# Reading a nanobody's interface with Lin-28 homolog B

Our starting design is a nanobody modelled against the RNA-binding protein Lin-28 homolog B.

Starting nanobody: EVQLVESGGGLVQAGGSLRLSCVASGIIFDDDVMAWYRQPPGNERDWVATIYNEMTFYADSVKGRFTVSRDNAKNTLYLQMNSLEPEDTATYYCWDYKGEIWGQGTLVTVSS

Target: VLILSTAFFYVVCTCDEEPFEPILAGSGYCKWFNVRMGFGFISMTSSEGKPVDPPLDVFVHQSKLVMEGFRSLREGEQVEFTFKRSSKGLESLRVTGPGGGPCSGSDRRPKGKAPPLKHHFKGIIDHH

Folding the sequences together gives this model.
Amino acid sequence: VLILSTAFFYVVCTCDEEPFEPILAGSGYCKWFNVRMGFGFISMTSSEGKPVDPPLDVFVHQSKLVMEGFRSLREGEQVEFTFKRSSKGLESLRVTGPGGGPCSGSDRRPKGKAPPLKHHFKGIIDHH
Amino acid sequence: EVQLVESGGGLVQAGGSLRLSCVASGIIFDDDVMAWYRQPPGNERDWVATIYNEMTFYADSVKGRFTVSRDNAKNTLYLQMNSLEPEDTATYYCWDYKGEIWGQGTLVTVSS
Repeated sequence: VLILSTAFFYVVCTCDEEPFEPILAGSGYCKWFNVRMGFGFISMTSSEGKPVDPPLDVFVHQSKLVMEGFRSLREGEQVEFTFKRSSKGLESLRVTGPGGGPCSGSDRRPKGKAPPLKHHFKGIIDHH
Repeated sequence: EVQLVESGGGLVQAGGSLRLSCVASGIIFDDDVMAWYRQPPGNERDWVATIYNEMTFYADSVKGRFTVSRDNAKNTLYLQMNSLEPEDTATYYCWDYKGEIWGQGTLVTVSS
């Protein structure tokens, strides 16, 4: 522990003893993703280098996808991700394709005049 | 036919609480996914919370303040909103995945 920290409102301990949900690394594939809703689930087949059988569902929201353009996943797409355990399930924090590259994504788009979802597109941004 | 009716919106001061309800008719809730979205004035519709079976998920901006729950016997989805902030001002919509339908919305205004 470092008690001599200059931040009086912040104490750095030598261990994290709080009841804590650590950030974990996993891999698997997209179970389903709904482009209209902007979320879906990953079937996690490996956690922290260990097999997960049967696979566990991990929630994914489009805002956590690393990719350009319309953020989505294709069913069956292989992914690597960080996640945490919540009181009500598992949720992804950052999702990439294999090797840390961008996600591939789905060709599907919301049908009709569905209102745009906040921050669903990434990449082409007009700064003015 | 599937219909969704939101209620419980209104004017509340910052720090206050509200509970929204979304009553569904004609929906089968076995393995359905339901969600809350919100649309602030002049802005895009934004995801708030999702419930699937017993699992619940929240946008970062509402974690710890909002709780989604579902009473399958009453075909009703709830959103408990605590510690409300002015940026929570929006029309809140219930969405049902299988019905692919939005409700009409209920307005929440949080005054500073």

Binder V33, A35, W47, T50, Y52 and F57 cover an aromatic patch made of target W32, F39, F41 and F59, while framework residues 44 to 46 meet the target loop around K118. Numbering is sequential along each chain and follows no antibody scheme. Every verdict on binding comes from scoring predicted structures, with nothing measured. Each variant builds on the parent, our best design so far.

## Y52F+T56I

In CDR2, Y52 rests on target F41, and T56 grazes target S86 and K88. Is this variant a worse binder than the parent?

Result: Yes, it is predicted to bind far worse. No reliable pose emerges to show us why.

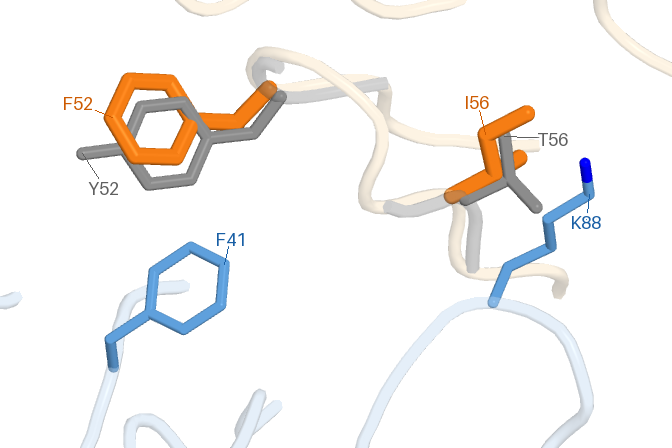
Y52F+T56I overlaid on the parent's pose near target F41 and K88, with old side chains gray, new ones orange and target residues blue. Here and below, any dashes link polar atoms that lie close in one sampled model; some don't hold up in repeat predictions, and the text doesn't count them.

## Y52W+T56S

Now the ring against target F41 grows, and the threonine near target K88 shrinks. Would you expect binding to be kept, gained or lost?

Result: A large loss is predicted. The binder has no convincing placement, and we cannot blame either swap alone.

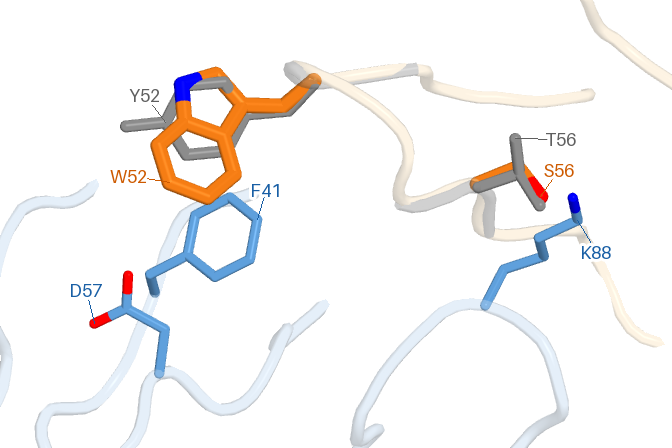
Y52W+T56S overlaid on the parent's pose near target F41, D57 and K88.

## A35P+Y97F

A35 in CDR1 touches target F39, and Y97 in CDR3 touches target N34. After these swaps, how does binding compare with the parent's?

Result: It is computed to be far worse. Without a dependable pose, the cause stays open.

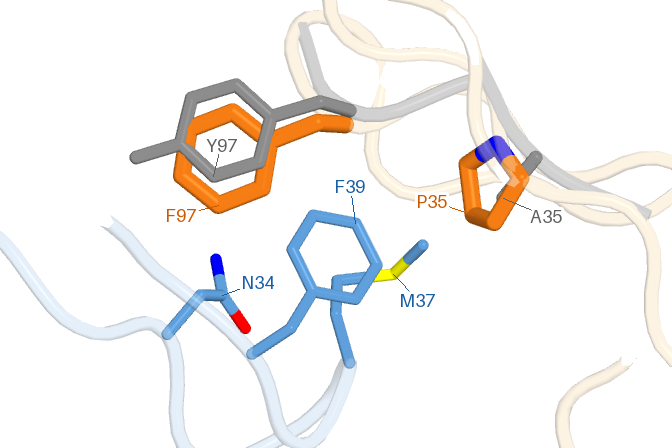
A35P+Y97F overlaid on the parent's pose near target N34, M37 and F39.

## T50D+T56I

T50 in CDR2 lies against target F39 and F59, while T56 sits at the rim. Do these swaps make a poorer binder?

Result: Yes, a far poorer one by prediction, with no trustworthy pose. Burying a carboxylate against two phenylalanines is plausibly costly, though T56I may contribute.

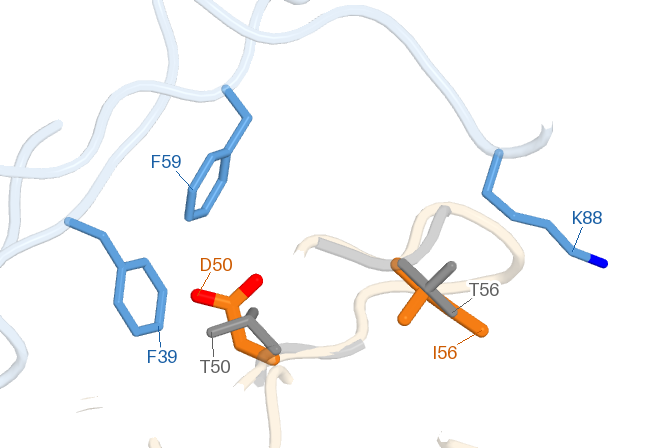
T50D+T56I overlaid on the parent's pose near target F39, F59 and K88.

## Y52T+F57R

Both CDR2 rings touch target F41, and F57 also meets target F59 and E91. Should binding hold, rise or fall?

Result: It is expected to fall sharply. The pose is uncertain, perhaps because target F41 loses two aromatic partners at once.

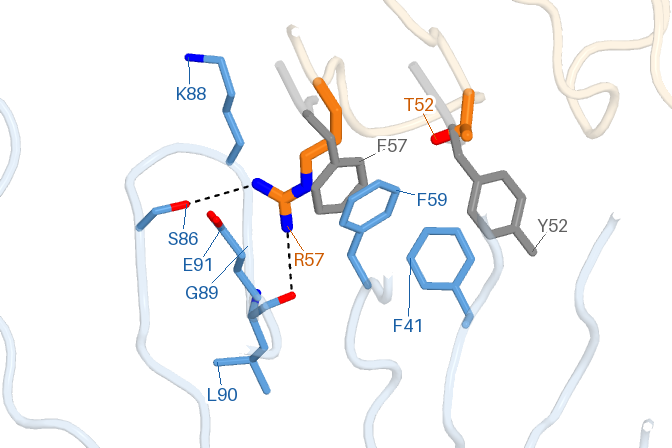
Y52T+F57R near target F41, F59 and E91.

## V33F+Y52F

V33 in CDR1 nestles against target W32 and F39, and Y52 against target F41. How does phenylalanine at both positions compare?

Result: Predicted binding is much weaker, with no settled pose. Crowding at 33 is possible, but Y52F is again a suspect.

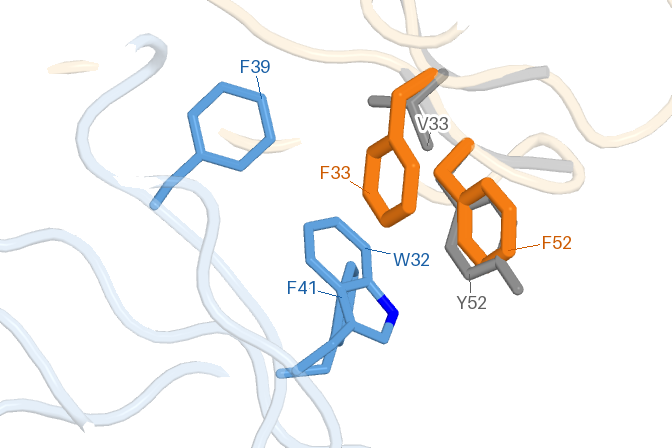
V33F+Y52F overlaid on the parent's pose near target W32, F39 and F41.

## A35P+M55S

A35 touches target F39, while M55 in CDR2 leans on target F41 and K88. Is this variant worse than the parent?

Result: No, it is predicted to bind better and becomes the parent. P35 still touches target F39, and S55 hydrogen-bonds to the target's K88 backbone. Binder E100 gains a salt bridge with target R36, although Y97 leaves target N34. The new polar contacts may outweigh the lost packing. Notice that proline alone cannot explain the A35P+Y97F result.

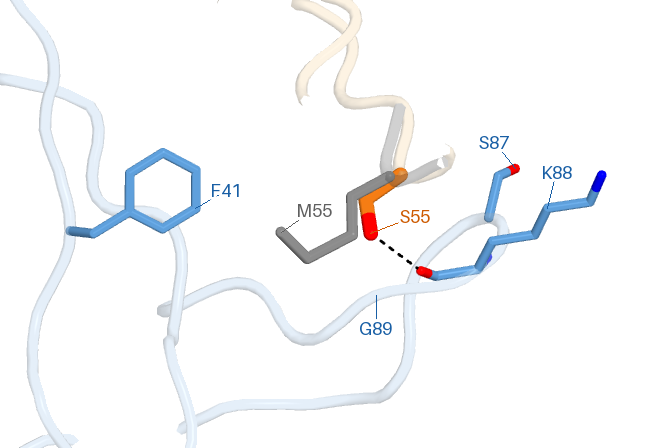
M55S near target F41, S87, K88 and G89.

## E54R+W95L

E54 in CDR2 skims target K88, and W95 in CDR3 presses on target R36 and M37. Can you tell me whether binding is kept, gained or lost?

Result: A gain is predicted, and both swaps carry forward. R54 only brushes target K88, and L95 only brushes target M37. Packing is also lost elsewhere, so the contacts do not explain the improvement.

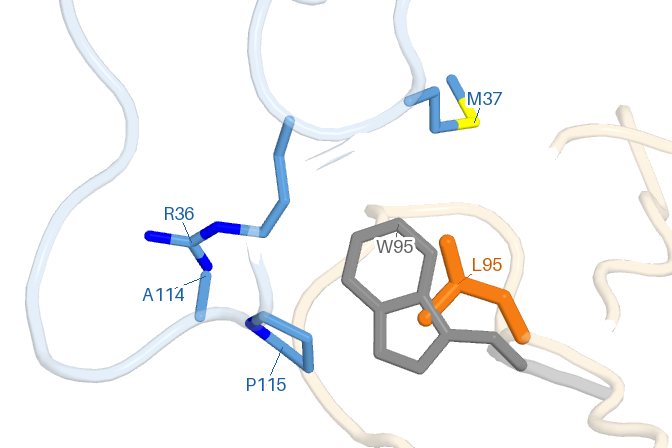
W95L near target R36, M37, A114 and P115.

## T56Y+Y58W

In this parent, T56 hydrogen-bonds to the target's S87 backbone, and nearby Y58 grazes target S87 and E91. How do larger side chains compare?

Result: Modelled binding is far worse. Both rings lie against target K88, and Y56 bonds to it backbone to backbone. That packing apparently cannot replace threonine's hold on target S87.

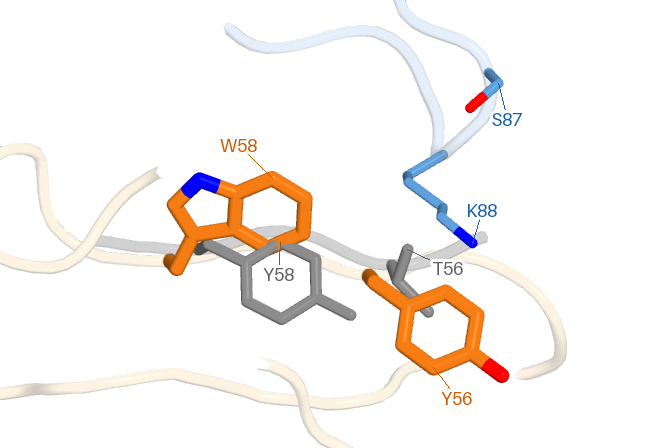
T56Y+Y58W near target S87 and K88.

## V33D+G99D

V33 contacts target W32 and F39, while G99 in CDR3 makes a backbone hydrogen bond to target R36. Is binding worse with two aspartates?

Result: Yes, far worse in the prediction, and no credible pose appears. A charge at 33 probably suits those aromatic neighbours poorly, though G99D may share responsibility.

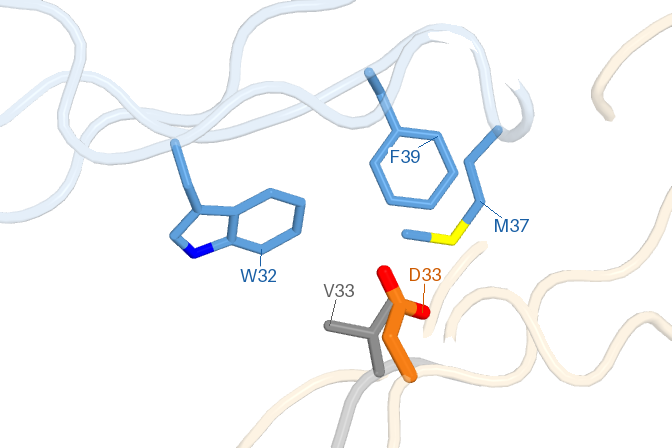
V33D overlaid on the parent's pose near target W32, M37 and F39.

## P35T+T56S

P35 sits on target F39, and T56 bonds to the target's S87 backbone. Do you expect this variant to keep, gain or lose binding?

Result: It is predicted to lose binding. T35 still touches target F39, while the S56 backbone pairs with target K88 instead. Losing proline's rigidity or threonine's methyl group may loosen the fit.

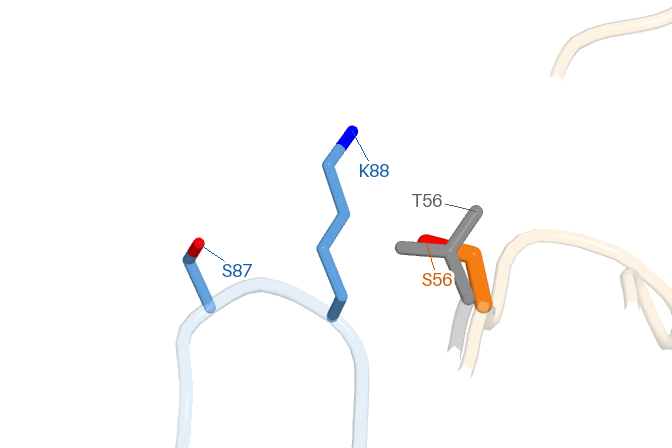
T56S near target S87 and K88.

## Y52F+F57L

Y52 meets target F41, and F57 covers target F41, F59 and G89. Where do these swaps leave the binder relative to the parent?

Result: Far behind in computed binding, with no reliable placement. Leucine may cover the patch less well than a ring, but every variant carrying Y52F has fared badly.

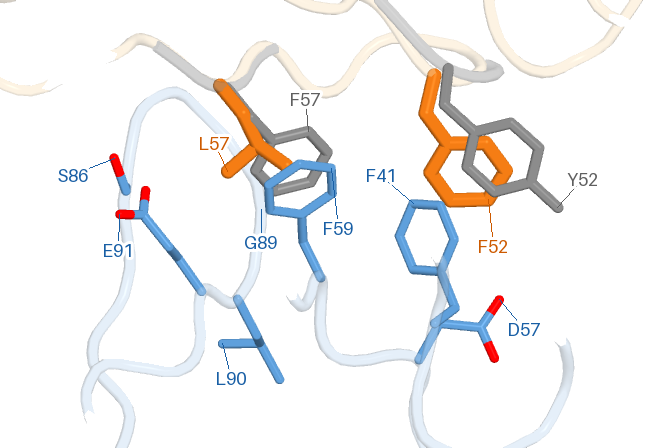
Y52F+F57L overlaid on the parent's pose near target F41, F59 and G89.

## L95G+G99D

L95 brushes target M37, and the G99 backbone bonds to target R36. Do these CDR3 swaps make a worse binder?

Result: Yes, predicted binding is worse. Neither new residue keeps a lasting target contact, and binder T56 loses a bond to the target's S87 backbone. Those missing hydrogen bonds may account for the decline.

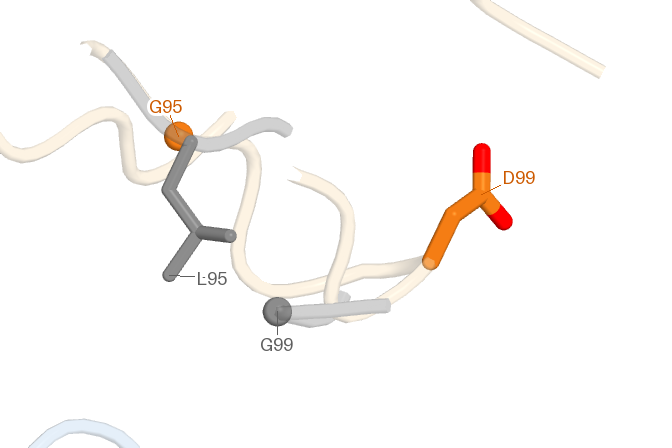
L95G+G99D with the parent overlaid on the variant's pose and no target residue near enough to draw.

## P35I+L95I

P35 rests on target F39, and L95 just reaches target M37. With isoleucine at both, should binding hold, rise or fall?

Result: A steep fall is predicted. I35 touches target M37 and F39, and I95 still grazes target M37. Binder Y52 gains hydrogen bonds, but T56 loses one and E44 leaves target P116. These mixed changes offer no clear explanation.

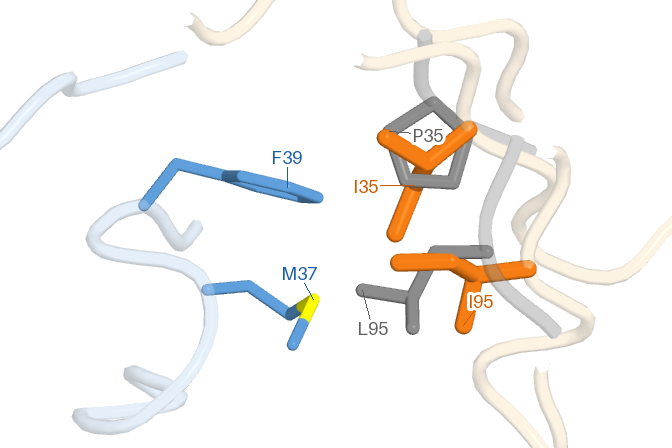
P35I+L95I near target M37 and F39.

## P35L+T56Q

Again we replace the proline on target F39 and the threonine bonded to target S87. How does this pair compare with the parent?

Result: It is modelled to bind far worse. L35 contacts target F39, and Q56 contacts target K88. The pose shifts, however, and binder Y37 and W47 lose their packing against target M37 and F39 respectively. The longer side chains may displace the framework.

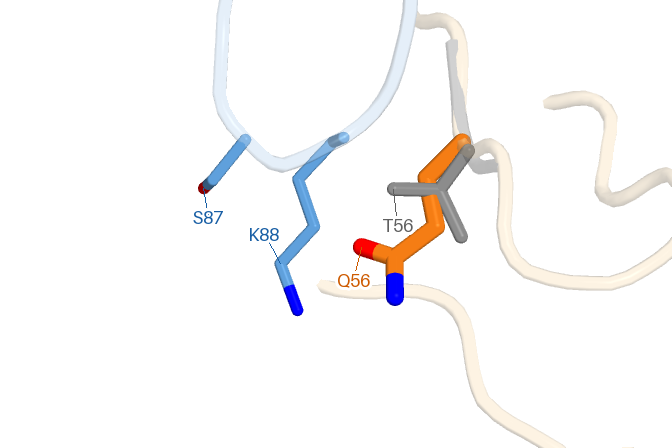
T56Q near target S87 and K88.

## Y52R+Y97H

Y52 lies on target F41, and Y97 now skims target M37. Is the binder worse without these tyrosines?

Result: No, it is predicted to bind better and becomes the parent. R52 stays on target F41 and adds a salt bridge with target D57, despite the nearby positive charge of target K31. H97 still skims target M37, while binder K98 and E100 gain contacts with target R36. Arginine may help by combining packing with charge pairing, though neither swap is tested alone.

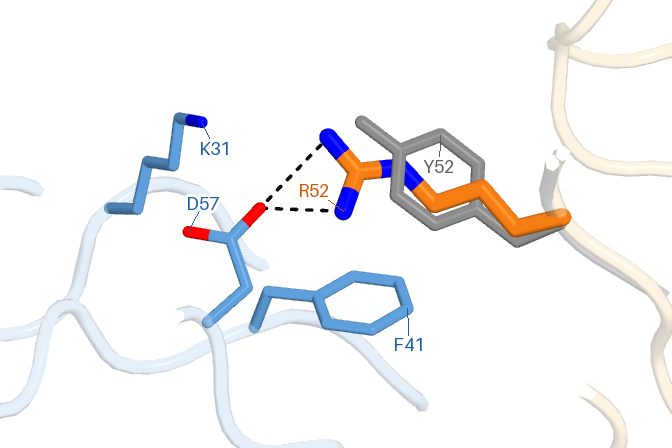
Y52R near target K31, F41 and D57.

## P35S+S55G

P35 touches target F39, and S55 bonds to the target's K88 backbone. What is your forecast: binding kept, gained or lost?

Result: A large loss is predicted. S35 scarcely reaches target F39, G55 has no hydroxyl to offer, and binder K98 loses its backbone bonds to target N34 and R36. These losses probably add up.

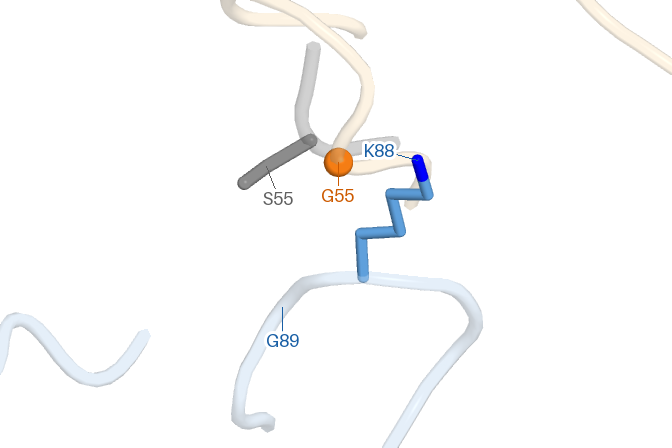
S55G near target K88 and G89.

## What this target wants

The best design carries A35P+Y52R+E54R+M55S+W95L+Y97H. Its interface is confidently modelled, and it is predicted to bind far better than the start.

Final nanobody: EVQLVESGGGLVQAGGSLRLSCVASGIIFDDDVMPWYRQPPGNERDWVATIRNRSTFYADSVKGRFTVSRDNAKNTLYLQMNSLEPEDTATYYCLDHKGEIWGQGTLVTVSS

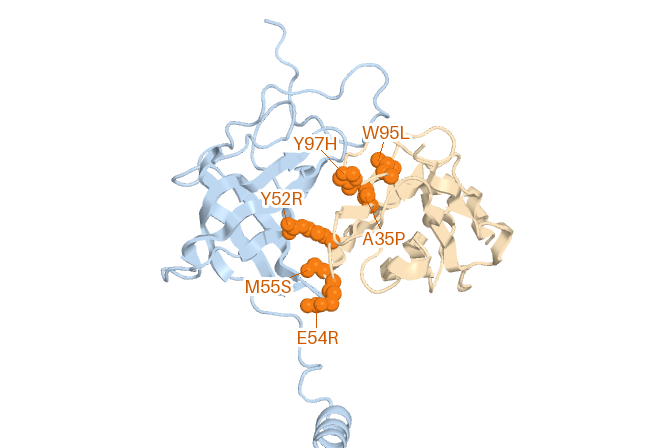
The final complex, with the target pale blue, the binder pale orange and side chains changed from the start as orange spheres.

The predictions favor uncharged, largely hydrophobic cover for the target's aromatic patch, supplied by binder V33, P35, W47, T50 and F57. Around it they favor polar partners: arginine at 52 for target D57, serine at 55 and threonine at 56 for the target's S87 and K88, and binder K98 and E100 for target R36. Framework Y37 and residues 44 to 46 hold target M37 and the loop around target K118, although no variant tests them. Position 95 does not appear to need a large ring.

The predictions argue against acidic residues at 33, 50 or 99, bulk at 56, removing the ring at 57, and replacing proline at 35. Because all swaps come in pairs, these preferences are inferences from combinations.